# Substitutions in a minibinder against small ribosomal subunit protein bS6

The target was small ribosomal subunit protein bS6 from Chloroflexota.

Target sequence: MREYELTYIVRPDIDDEAVATVASRVEQTITANGGRVLKSTSWGKRRLAYPIRRYNEGTYILLRAEMADRAIREVERQLKLSEDVIRHLLVRVEEPEAAEAAVPPEPPAQPEAPAE

Starting binder sequence: GFVTFIIEGGRVIRVRRALSGEEALFQAVPFMMLAEDAVPDLVRRGFSPEEIERVLRRRGEEIFPDYDVESVRVRRLGPDTYEVEIRLRRKPQ

Predicted complex (target, then binder):
């Protein structure tokens, strides 16, 4: 098994709960096929650098996982057949850069304005 | 910073990147997707690595509004294997 980074883009016209369902199904496919999800992060809805399927925006999800060939094939099949995922990119990480990337804490959401 | 990735058999299959991995990877993902779409077709049309570099650089400048594209390098590693490197510098504001 090797570490992989999967980025996929979800169509912008479904709600956050539906996006979460798509993400959960991807993770389930990975684990059902012997993989292990290390991290899944939504980068949120963003304007696309170029149009995809006539959409000009989409929700980016970055997922890191350990997978072998079976899990990879099933995930790619799932993403290719999904009507909600408009693009994906699956790449192998050759070195443990993920450990370094996991070190910086995400900034918290903007502090709630205690001054109202 | 920069991202180096490998296209083999028409697919982006590996990534190497500099420090600040999440931000560098996030900024490079649209470019890697664009390269995956374009490079196999350009190779099939007989474009040289240098010609592919020029195409990718021009497109990279279009898709990175907050960054200057310092360079794009393309090296052929084998019959169906290409290494692409993009170097980005954040624009001053």
């Amino acid at each position: 098994m090797r570490e992989y980074e999967l980025t996929y883009i979800v169509r912008p016209d479904i709600d956050d709960e539906a996006v979460a369902t798509v993400a959960s199904r991807v993770e389930q496919t990975i684990t059902a096929n012997g993989g292990r999800v290390l991290k899944s992060t939504s980068w949120g809805k963003r304007r696309l650098a170029y149009p995809i399927r006539r959409y000009n925006e989409g929700t980016y999800i970055l997922l890191r996982a350990e997978m072998a060939d079976r899990a990879i094939r099933e995930v790619e099949r799932q993403l290719k057949l999904s009507e909600d995922v408009i693009r994906h990119l699956l790449v192998r990480v050759e070195e443990p850069e993920a450990a370094e990337a996991a070190v910086p804490p995400e900034p918290p959401a903007q502090p709630e304005a205690p001054a109202e | 910073g920069f991202v180096t990735f490998i296209i083999e058999g028409g697919r982006v299959i590996r990534v190497r990147r500099a420090l600040s991995g999440e931000e560098a990877l996030f900024q490079a993902v649209p470019f890697m997707m664009l390269a995956e779409d374009a490079v196999p077709d350009l190779v099939r049309r007989g474009f040289s690595p240098e010609e592919i570099e020029r195409v990718l650089r021009r497109r990279g400048e279009e898709i990175f509004p907050d960054y200057d594209v310092e360079s794009v390098r393309v090296r052929r590693l084998g019959p169906d294997t290409y290494e692409v490197e993009i170097r980005l510098r954040r624009k001053p504001q």

All structures and binding outcomes here were predicted by computer, and none was measured.

## Step 1: p.Val15Ala

In our computational screen, p.Val15Ala was predicted to strengthen binding. Val15, in the binder's second strand, had rested against target Val91 and formed a backbone hydrogen bond with target Arg92. Alanine kept the Val91 contact but lost the bond. The pose shifted, bringing binder Arg11 into a salt bridge with target Glu76 and binder Met33 against target Thr7. The smaller side chain may have let the binder settle more favorably. This variant became the baseline.

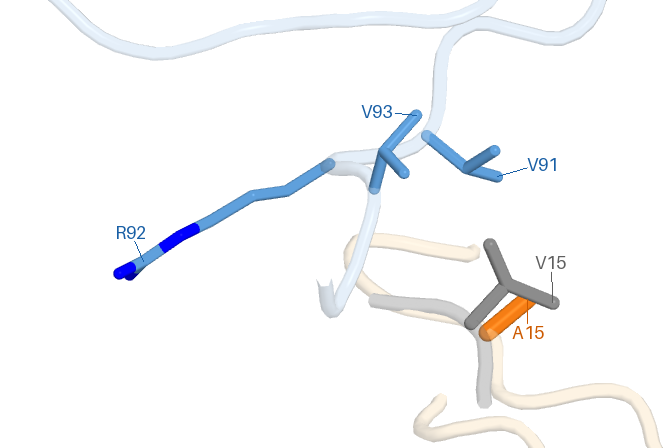
Binder p.Val15Ala beside target Val91, Arg92 and Val93, with the old side chain in gray, the new one in orange and target residues in blue. Dashes in these pictures mark polar contacts in a single prediction; the discussion ignores those that don't recur across predictions.

## Step 2: p.Ile13Met and p.Leu34Ala

With p.Ile13Met and p.Leu34Ala, predicted binding underperformed the baseline. Position 13, in the second strand, kept its backbone bond to target Arg92. In the first helix, Ala34 still touched target Tyr50 but lacked the backbone hydrogen bond that Leu34 had made to it. A looser hold on that tyrosine plausibly outweighed a new contact between binder Met33 and target His88, although neither substitution was tested alone. Both were dropped.

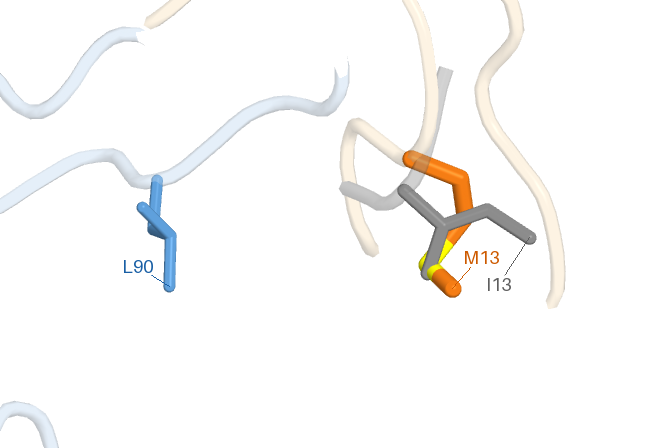
Binder p.Ile13Met near target Leu90.

## Step 3: p.Thr4Ile and p.Ile13Lys

Introducing p.Thr4Ile and p.Ile13Lys was expected to raise binding. Position 4, in the first strand, had no lasting target contact before or after, and Lys13 simply preserved the backbone bond to target Arg92. As the pose shifted, binder Leu25 reached target Tyr60, and binder Met33 exchanged target Thr7 for His88. The contacts did not reveal which substitution helped, or why. Both entered the baseline.

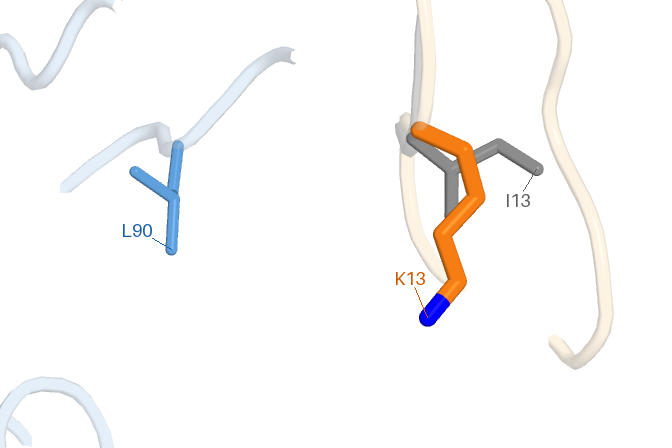
Binder p.Ile13Lys near target Leu90.

## Step 4: p.Arg14Asn and p.Arg16Asn

Introducing p.Arg14Asn and p.Arg16Asn into the binder sharply lowered its predicted affinity. In the second strand, Arg14 had lain against target Arg92, despite their like charges, and formed a salt bridge with target Glu94, which Arg16 only grazed. Asn14 hydrogen-bonded to both target residues, and both asparagines touched Glu94. These neutral contacts apparently could not replace the attraction of long, positive side chains to an acidic part of the target. The baseline stood.

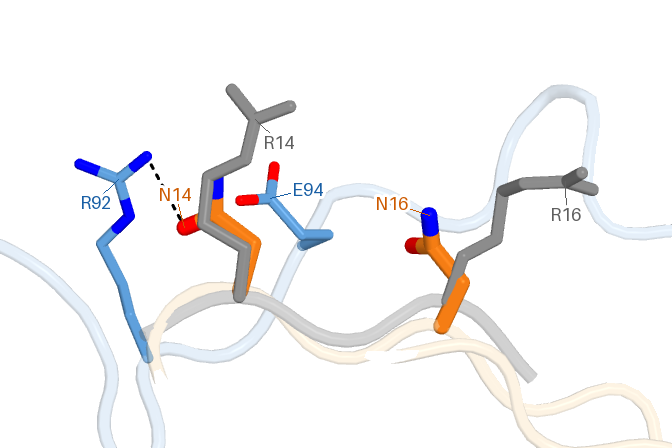
Binder p.Arg14Asn and p.Arg16Asn beside target Arg92 and Glu94, with the old binder overlaid on the new pose.

## Step 5: p.Leu25Met and p.Glu36Asn

In the screen, p.Leu25Met with p.Glu36Asn was predicted to weaken binding greatly. Both sat in the first helix. Leu25 had nestled against target Trp43 and Tyr60, whereas Met25 found no stable partner. Asn36 only brushed target Arg87, with which Glu36 had formed a salt bridge. The pose moved, and binder Lys13 lost its backbone bond to target Arg92, though binder Met33 regained target Thr7. Losing a hydrophobic anchor and a charge pair together probably explained the decline. Neither substitution was kept.

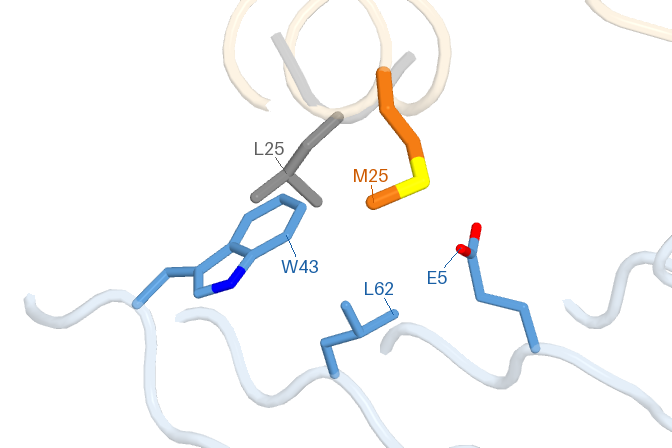
Binder p.Leu25Met near target Glu5, Trp43 and Leu62, with the old binder overlaid on the new pose.

## Step 6: p.Pro30Asn and p.Glu83Arg

The variant carrying p.Pro30Asn and p.Glu83Arg far outperformed the baseline in predicted binding. In the first helix, Asn30 kept proline's contact with target Ala49 and added packing and a hydrogen bond with target Tyr60. In the fourth strand, Arg83 formed a salt bridge with target Glu100, where Glu83 had had no steady partner.

The pose shifted too. Binder Ala15 gained backbone bonds to target Arg92 and Glu94, and binder Arg16 reached target Glu95, while binder Leu25 left Tyr60. Relieving a proline's strain on the helix and placing positive charge near the target's acidic tail could each have helped. Both substitutions joined the baseline.

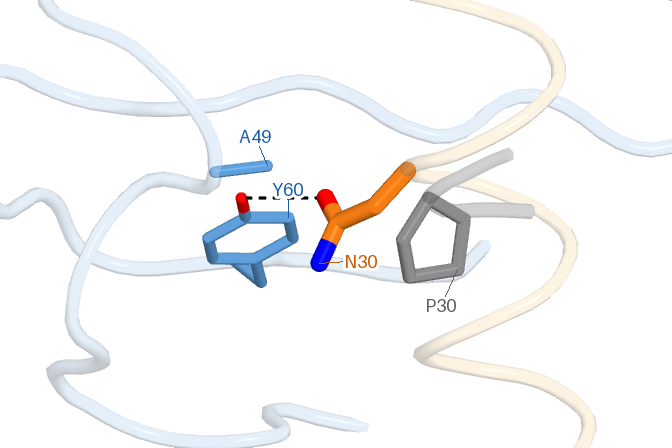
Binder p.Pro30Asn beside target Ala49 and Tyr60, with the old binder overlaid on the new pose.

## Step 7: p.Asp37Ser

Introducing p.Asp37Ser was predicted to lower binding. From the first helix, Asp37 had formed a salt bridge with target Arg87 while touching and hydrogen-bonding to target Tyr50. Serine managed only a hydrogen bond to Arg87. Because it was the sole substitution, the result suggested that the carboxylate mattered, with the charge and reach to engage both partners. Asp37 stayed.

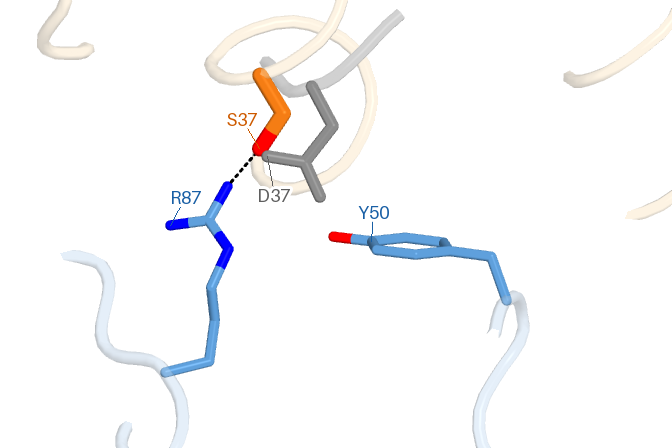
Binder p.Asp37Ser beside target Tyr50 and Arg87.

## Step 8: p.Val12Trp and p.Leu25Ile

Introducing p.Val12Trp and p.Leu25Ile greatly reduced the binder's computed affinity. Trp12, in the second strand, touched target Leu89 and Val91 just as valine had. Ile25 kept target Trp43 but lost leucine's contact with target Leu62. Binder Met32 gained target Val91, while the salt bridge from binder Arg83 to target Glu100 disappeared. Tryptophan may have been too bulky, or β-branched isoleucine may have fitted the helical site poorly. Both were discarded.

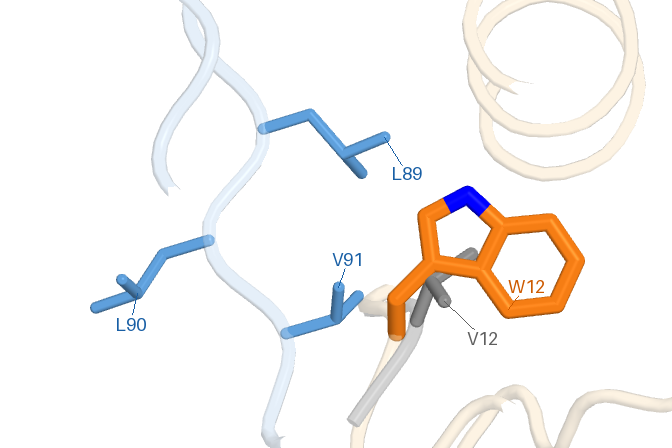
Binder p.Val12Trp beside target Leu89, Leu90 and Val91.

## Step 9: p.Glu36Lys and p.Arg59His

Our screen predicted that p.Glu36Lys with p.Arg59His would weaken binding severely. Lys36 touched target Leu89 but put a positive charge beside target Arg87, likely turning attraction into repulsion. In the second helix, the shorter His59 lost arginine's hydrogen bond to the backbone of target Ala49. Binder Lys13 and Arg16 also lost their contacts with target Arg92 and Glu95, respectively. Either substitution could have contributed, and the baseline was retained.

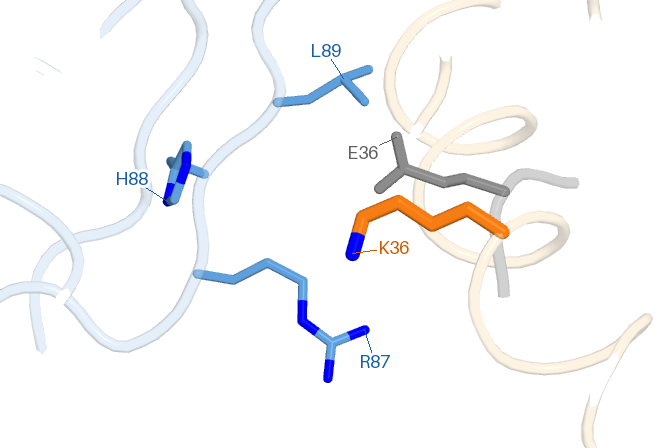
Binder p.Glu36Lys beside target Arg87, His88 and Leu89.

## Step 10: p.Arg14Trp and p.Arg17Gly

The modelled binding of the p.Arg14Trp and p.Arg17Gly variant fell short of the baseline. Trp14 still lay against target Arg92 and Glu94 but could not form the Glu94 salt bridge. Further along the strand, Gly17 gave up arginine's salt bridge with target Glu5. In the shifted pose, binder Glu22 met target Trp43, but binder Ala15, Arg16 and Arg83 each lost a contact in the target's acidic tail. As in step 4, removing positive charge from this strand seemed costly. Neither substitution was adopted.

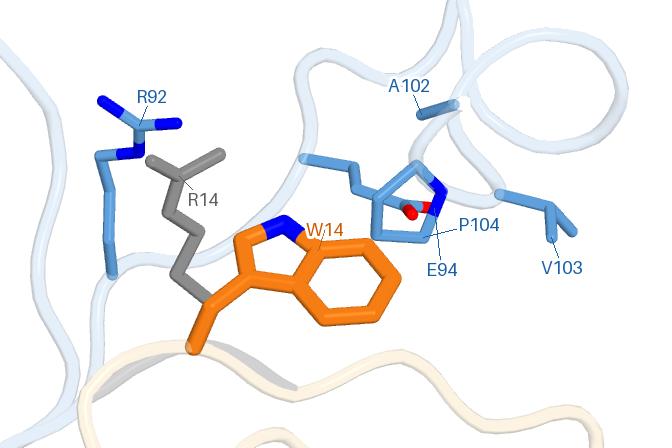
Binder p.Arg14Trp near target Arg92, Glu94 and Ala102 to Pro104, with the old binder overlaid on the new pose.

## Step 11: p.Leu25Tyr and p.Arg89Ile

Introducing p.Leu25Tyr and p.Arg89Ile was expected to lower binding. Tyr25 kept target Trp43 and hydrogen-bonded to target Glu5, but left target Leu62. Binder position 89, in the fourth strand, had no regular target contact in either form. The pose shifted, costing binder Asp37 its packing against target Tyr50, and binder Arg16 and Arg83 their contacts with target Glu95 and Glu100. Leucine's shape appeared to suit position 25, although methionine, isoleucine and tyrosine each came with a second substitution. The baseline held.

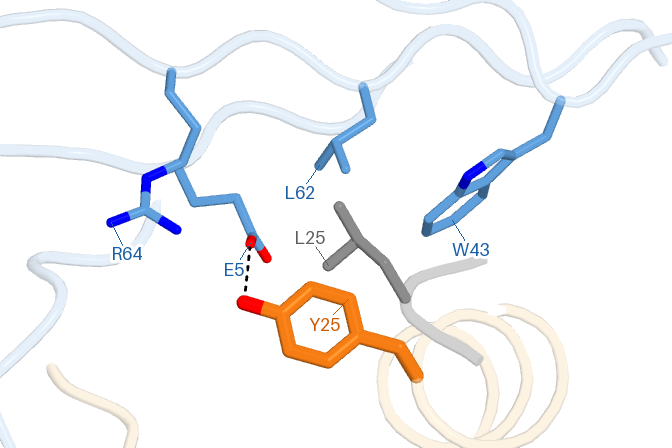
Binder p.Leu25Tyr among target Glu5, Trp43, Leu62 and Arg64.

## Step 12: p.Phe26Leu and p.Asp68Phe

Introducing p.Phe26Leu and p.Asp68Phe into the binder kept its predicted affinity about the same. Leu26, in the first helix, touched target Trp43, Arg46 and Tyr60 as phenylalanine had, suggesting that a sizeable hydrophobic side chain sufficed without an aromatic ring. Position 68, in the third strand, made no persistent target contact either way. The pair was not carried forward.

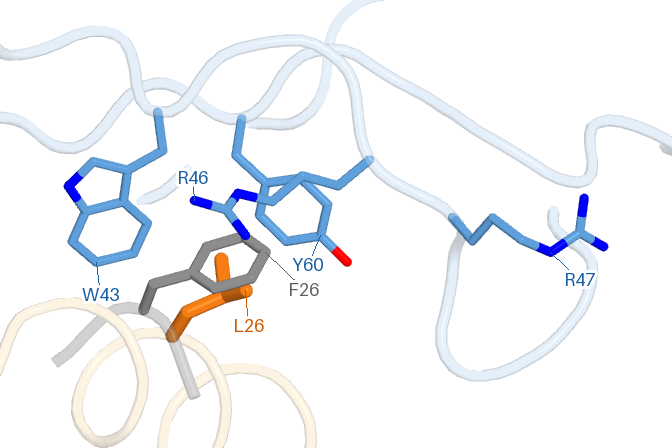
Binder p.Phe26Leu among target Trp43, Arg46, Arg47 and Tyr60.

## Step 13: p.Arg11Lys and p.Glu36Ser

In the computational screen, p.Arg11Lys with p.Glu36Ser was predicted to weaken binding. In the second strand, Lys11 traded arginine's proximity to the like-charged target Lys80 for a salt bridge with target Glu76. Ser36, however, offered target Arg87 only a hydrogen bond in place of a salt bridge. Binder Arg16 also lost target Glu95 and Pro96, and binder Arg83 lost target Glu100. Together with steps 5 and 9, this pointed to a need for negative charge at position 36, without isolating it. Both were set aside.

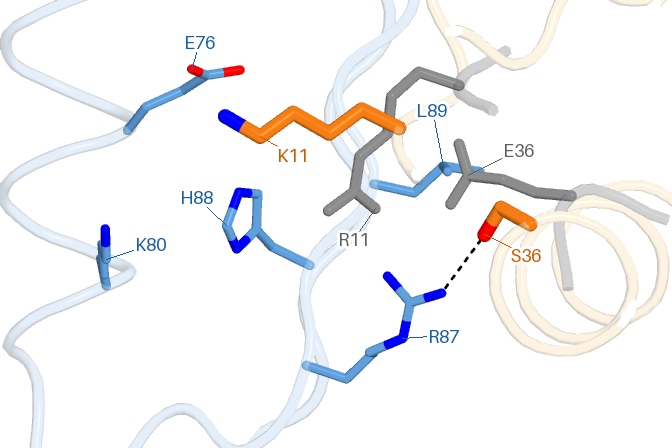
Binder p.Arg11Lys and p.Glu36Ser with target Glu76, Lys80, Arg87, His88 and Leu89.

## Step 14: p.Arg16Lys

The p.Arg16Lys variant's predicted binding paralleled the baseline. Arg16 had lain along target Glu94, Glu95 and Pro96, with salt bridges to Glu94 and Glu100. Lysine lost the Glu94 bridge but kept the other contacts and also packed against Glu100. Either long, positive side chain seemed to serve here, and Arg16 remained.

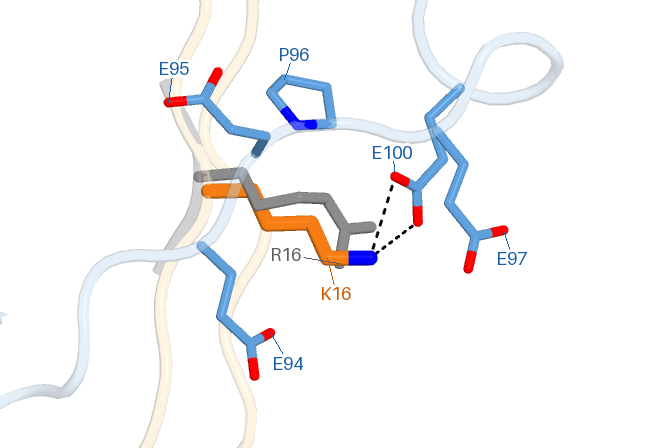
Binder p.Arg16Lys beside target Glu94 to Glu97 and Glu100.

## Step 15: p.Val12Ile and p.Met32Asn

Introducing p.Val12Ile and p.Met32Asn was predicted to leave binding essentially intact. Ile12 kept target Val91 but lost target Leu89, which Asn32, in the first helix, touched as methionine had. This hydrophobic patch apparently tolerated a modest enlargement at position 12 and a polar residue at 32. The baseline did not change.

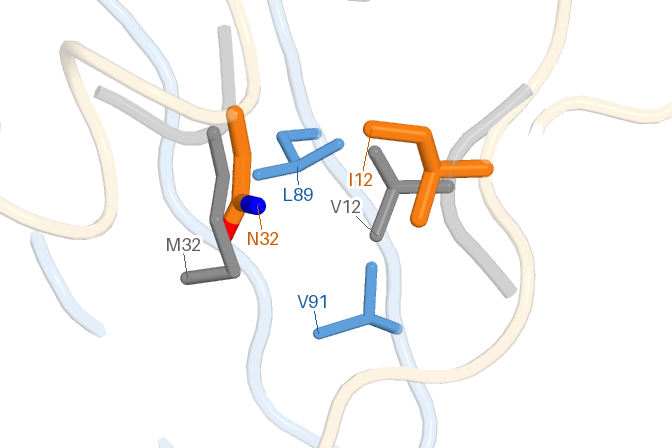
Binder p.Val12Ile and p.Met32Asn beside target Leu89 and Val91.

## Step 16: p.Arg16Lys and p.Pro92Ser

Introducing p.Arg16Lys and p.Pro92Ser into the binder roughly preserved its computed affinity. Lys16 repeated its contacts from step 14, including the salt bridge to target Glu100. Binder position 92, in the terminal loop, had no steady partner as proline or serine. A new contact between binder Phe2 and target Ala101 brought no evident benefit, and neither substitution was retained.

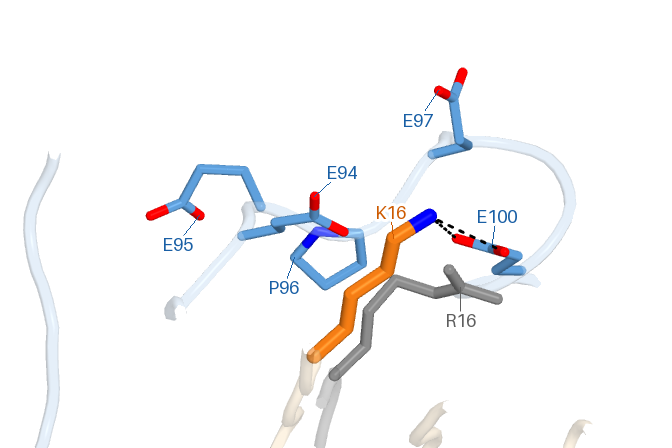
Binder p.Arg16Lys alongside target Glu94, Glu95, Pro96, Glu97 and Glu100.

## Step 17: p.Asp68Glu

In our screen, p.Asp68Glu was predicted to leave binding about unchanged. Neither acidic side chain engaged the target consistently. As with phenylalanine in step 12, position 68 seemed to matter little to the interface, and Asp68 stayed.

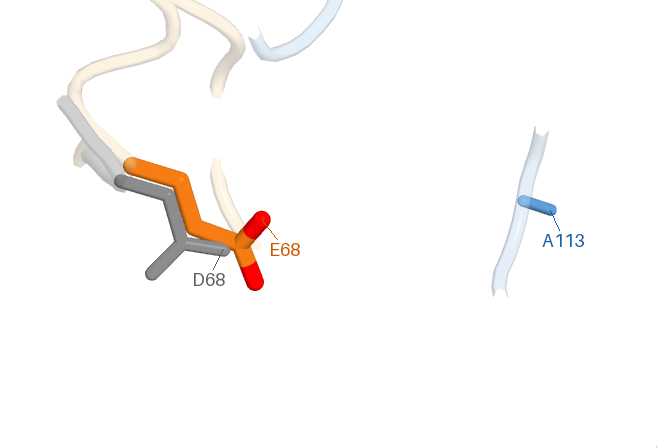
Binder p.Asp68Glu with target Ala113.

## The best design

The best design was the baseline from step 6, carrying p.Thr4Ile, p.Ile13Lys, p.Val15Ala, p.Pro30Asn and p.Glu83Arg. It was predicted to bind far better than the starting design, with a confidently modelled interface.

Final binder sequence: GFVIFIIEGGRVKRARRALSGEEALFQAVNFMMLAEDAVPDLVRRGFSPEEIERVLRRRGEEIFPDYDVESVRVRRLGPDTYRVEIRLRRKPQ

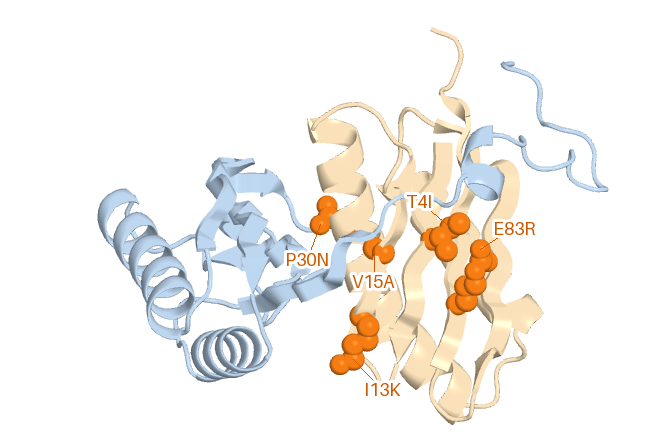
The final complex, with the target in pale blue, the binder in pale orange and side chains that differ from the start as orange spheres.

## What the predictions favored for this target

The predictions favored a binder strand paired through its backbone with target Arg92 and Glu94, using binder positions 13 and 15. Small alanine suited position 15, and valine or isoleucine suited 12, against target Val91. Positive side chains at binder positions 14, 16, 17 and 83 matched target Glu94, Glu100 and Glu5.

Along the binder's first helix, the favored pattern was leucine at 25 and phenylalanine or leucine at 26, both against target Trp43, with asparagine at 30 bonding to target Tyr60. Binder Val29 and Met33, never varied, covered the target's sheet, and binder Leu34 met target Tyr50. Acidic residues at 36 and 37 complemented target Arg87, while binder Arg59 reached the backbone of target Ala49.

The predictions argued against neutralizing or reversing those acidic residues, stripping positive charge from the strand, replacing Leu25 or placing tryptophan at 12. The evidence was most direct for Ala15 and Asp37, whose effects were isolated, and most other preferences were inferred from paired substitutions.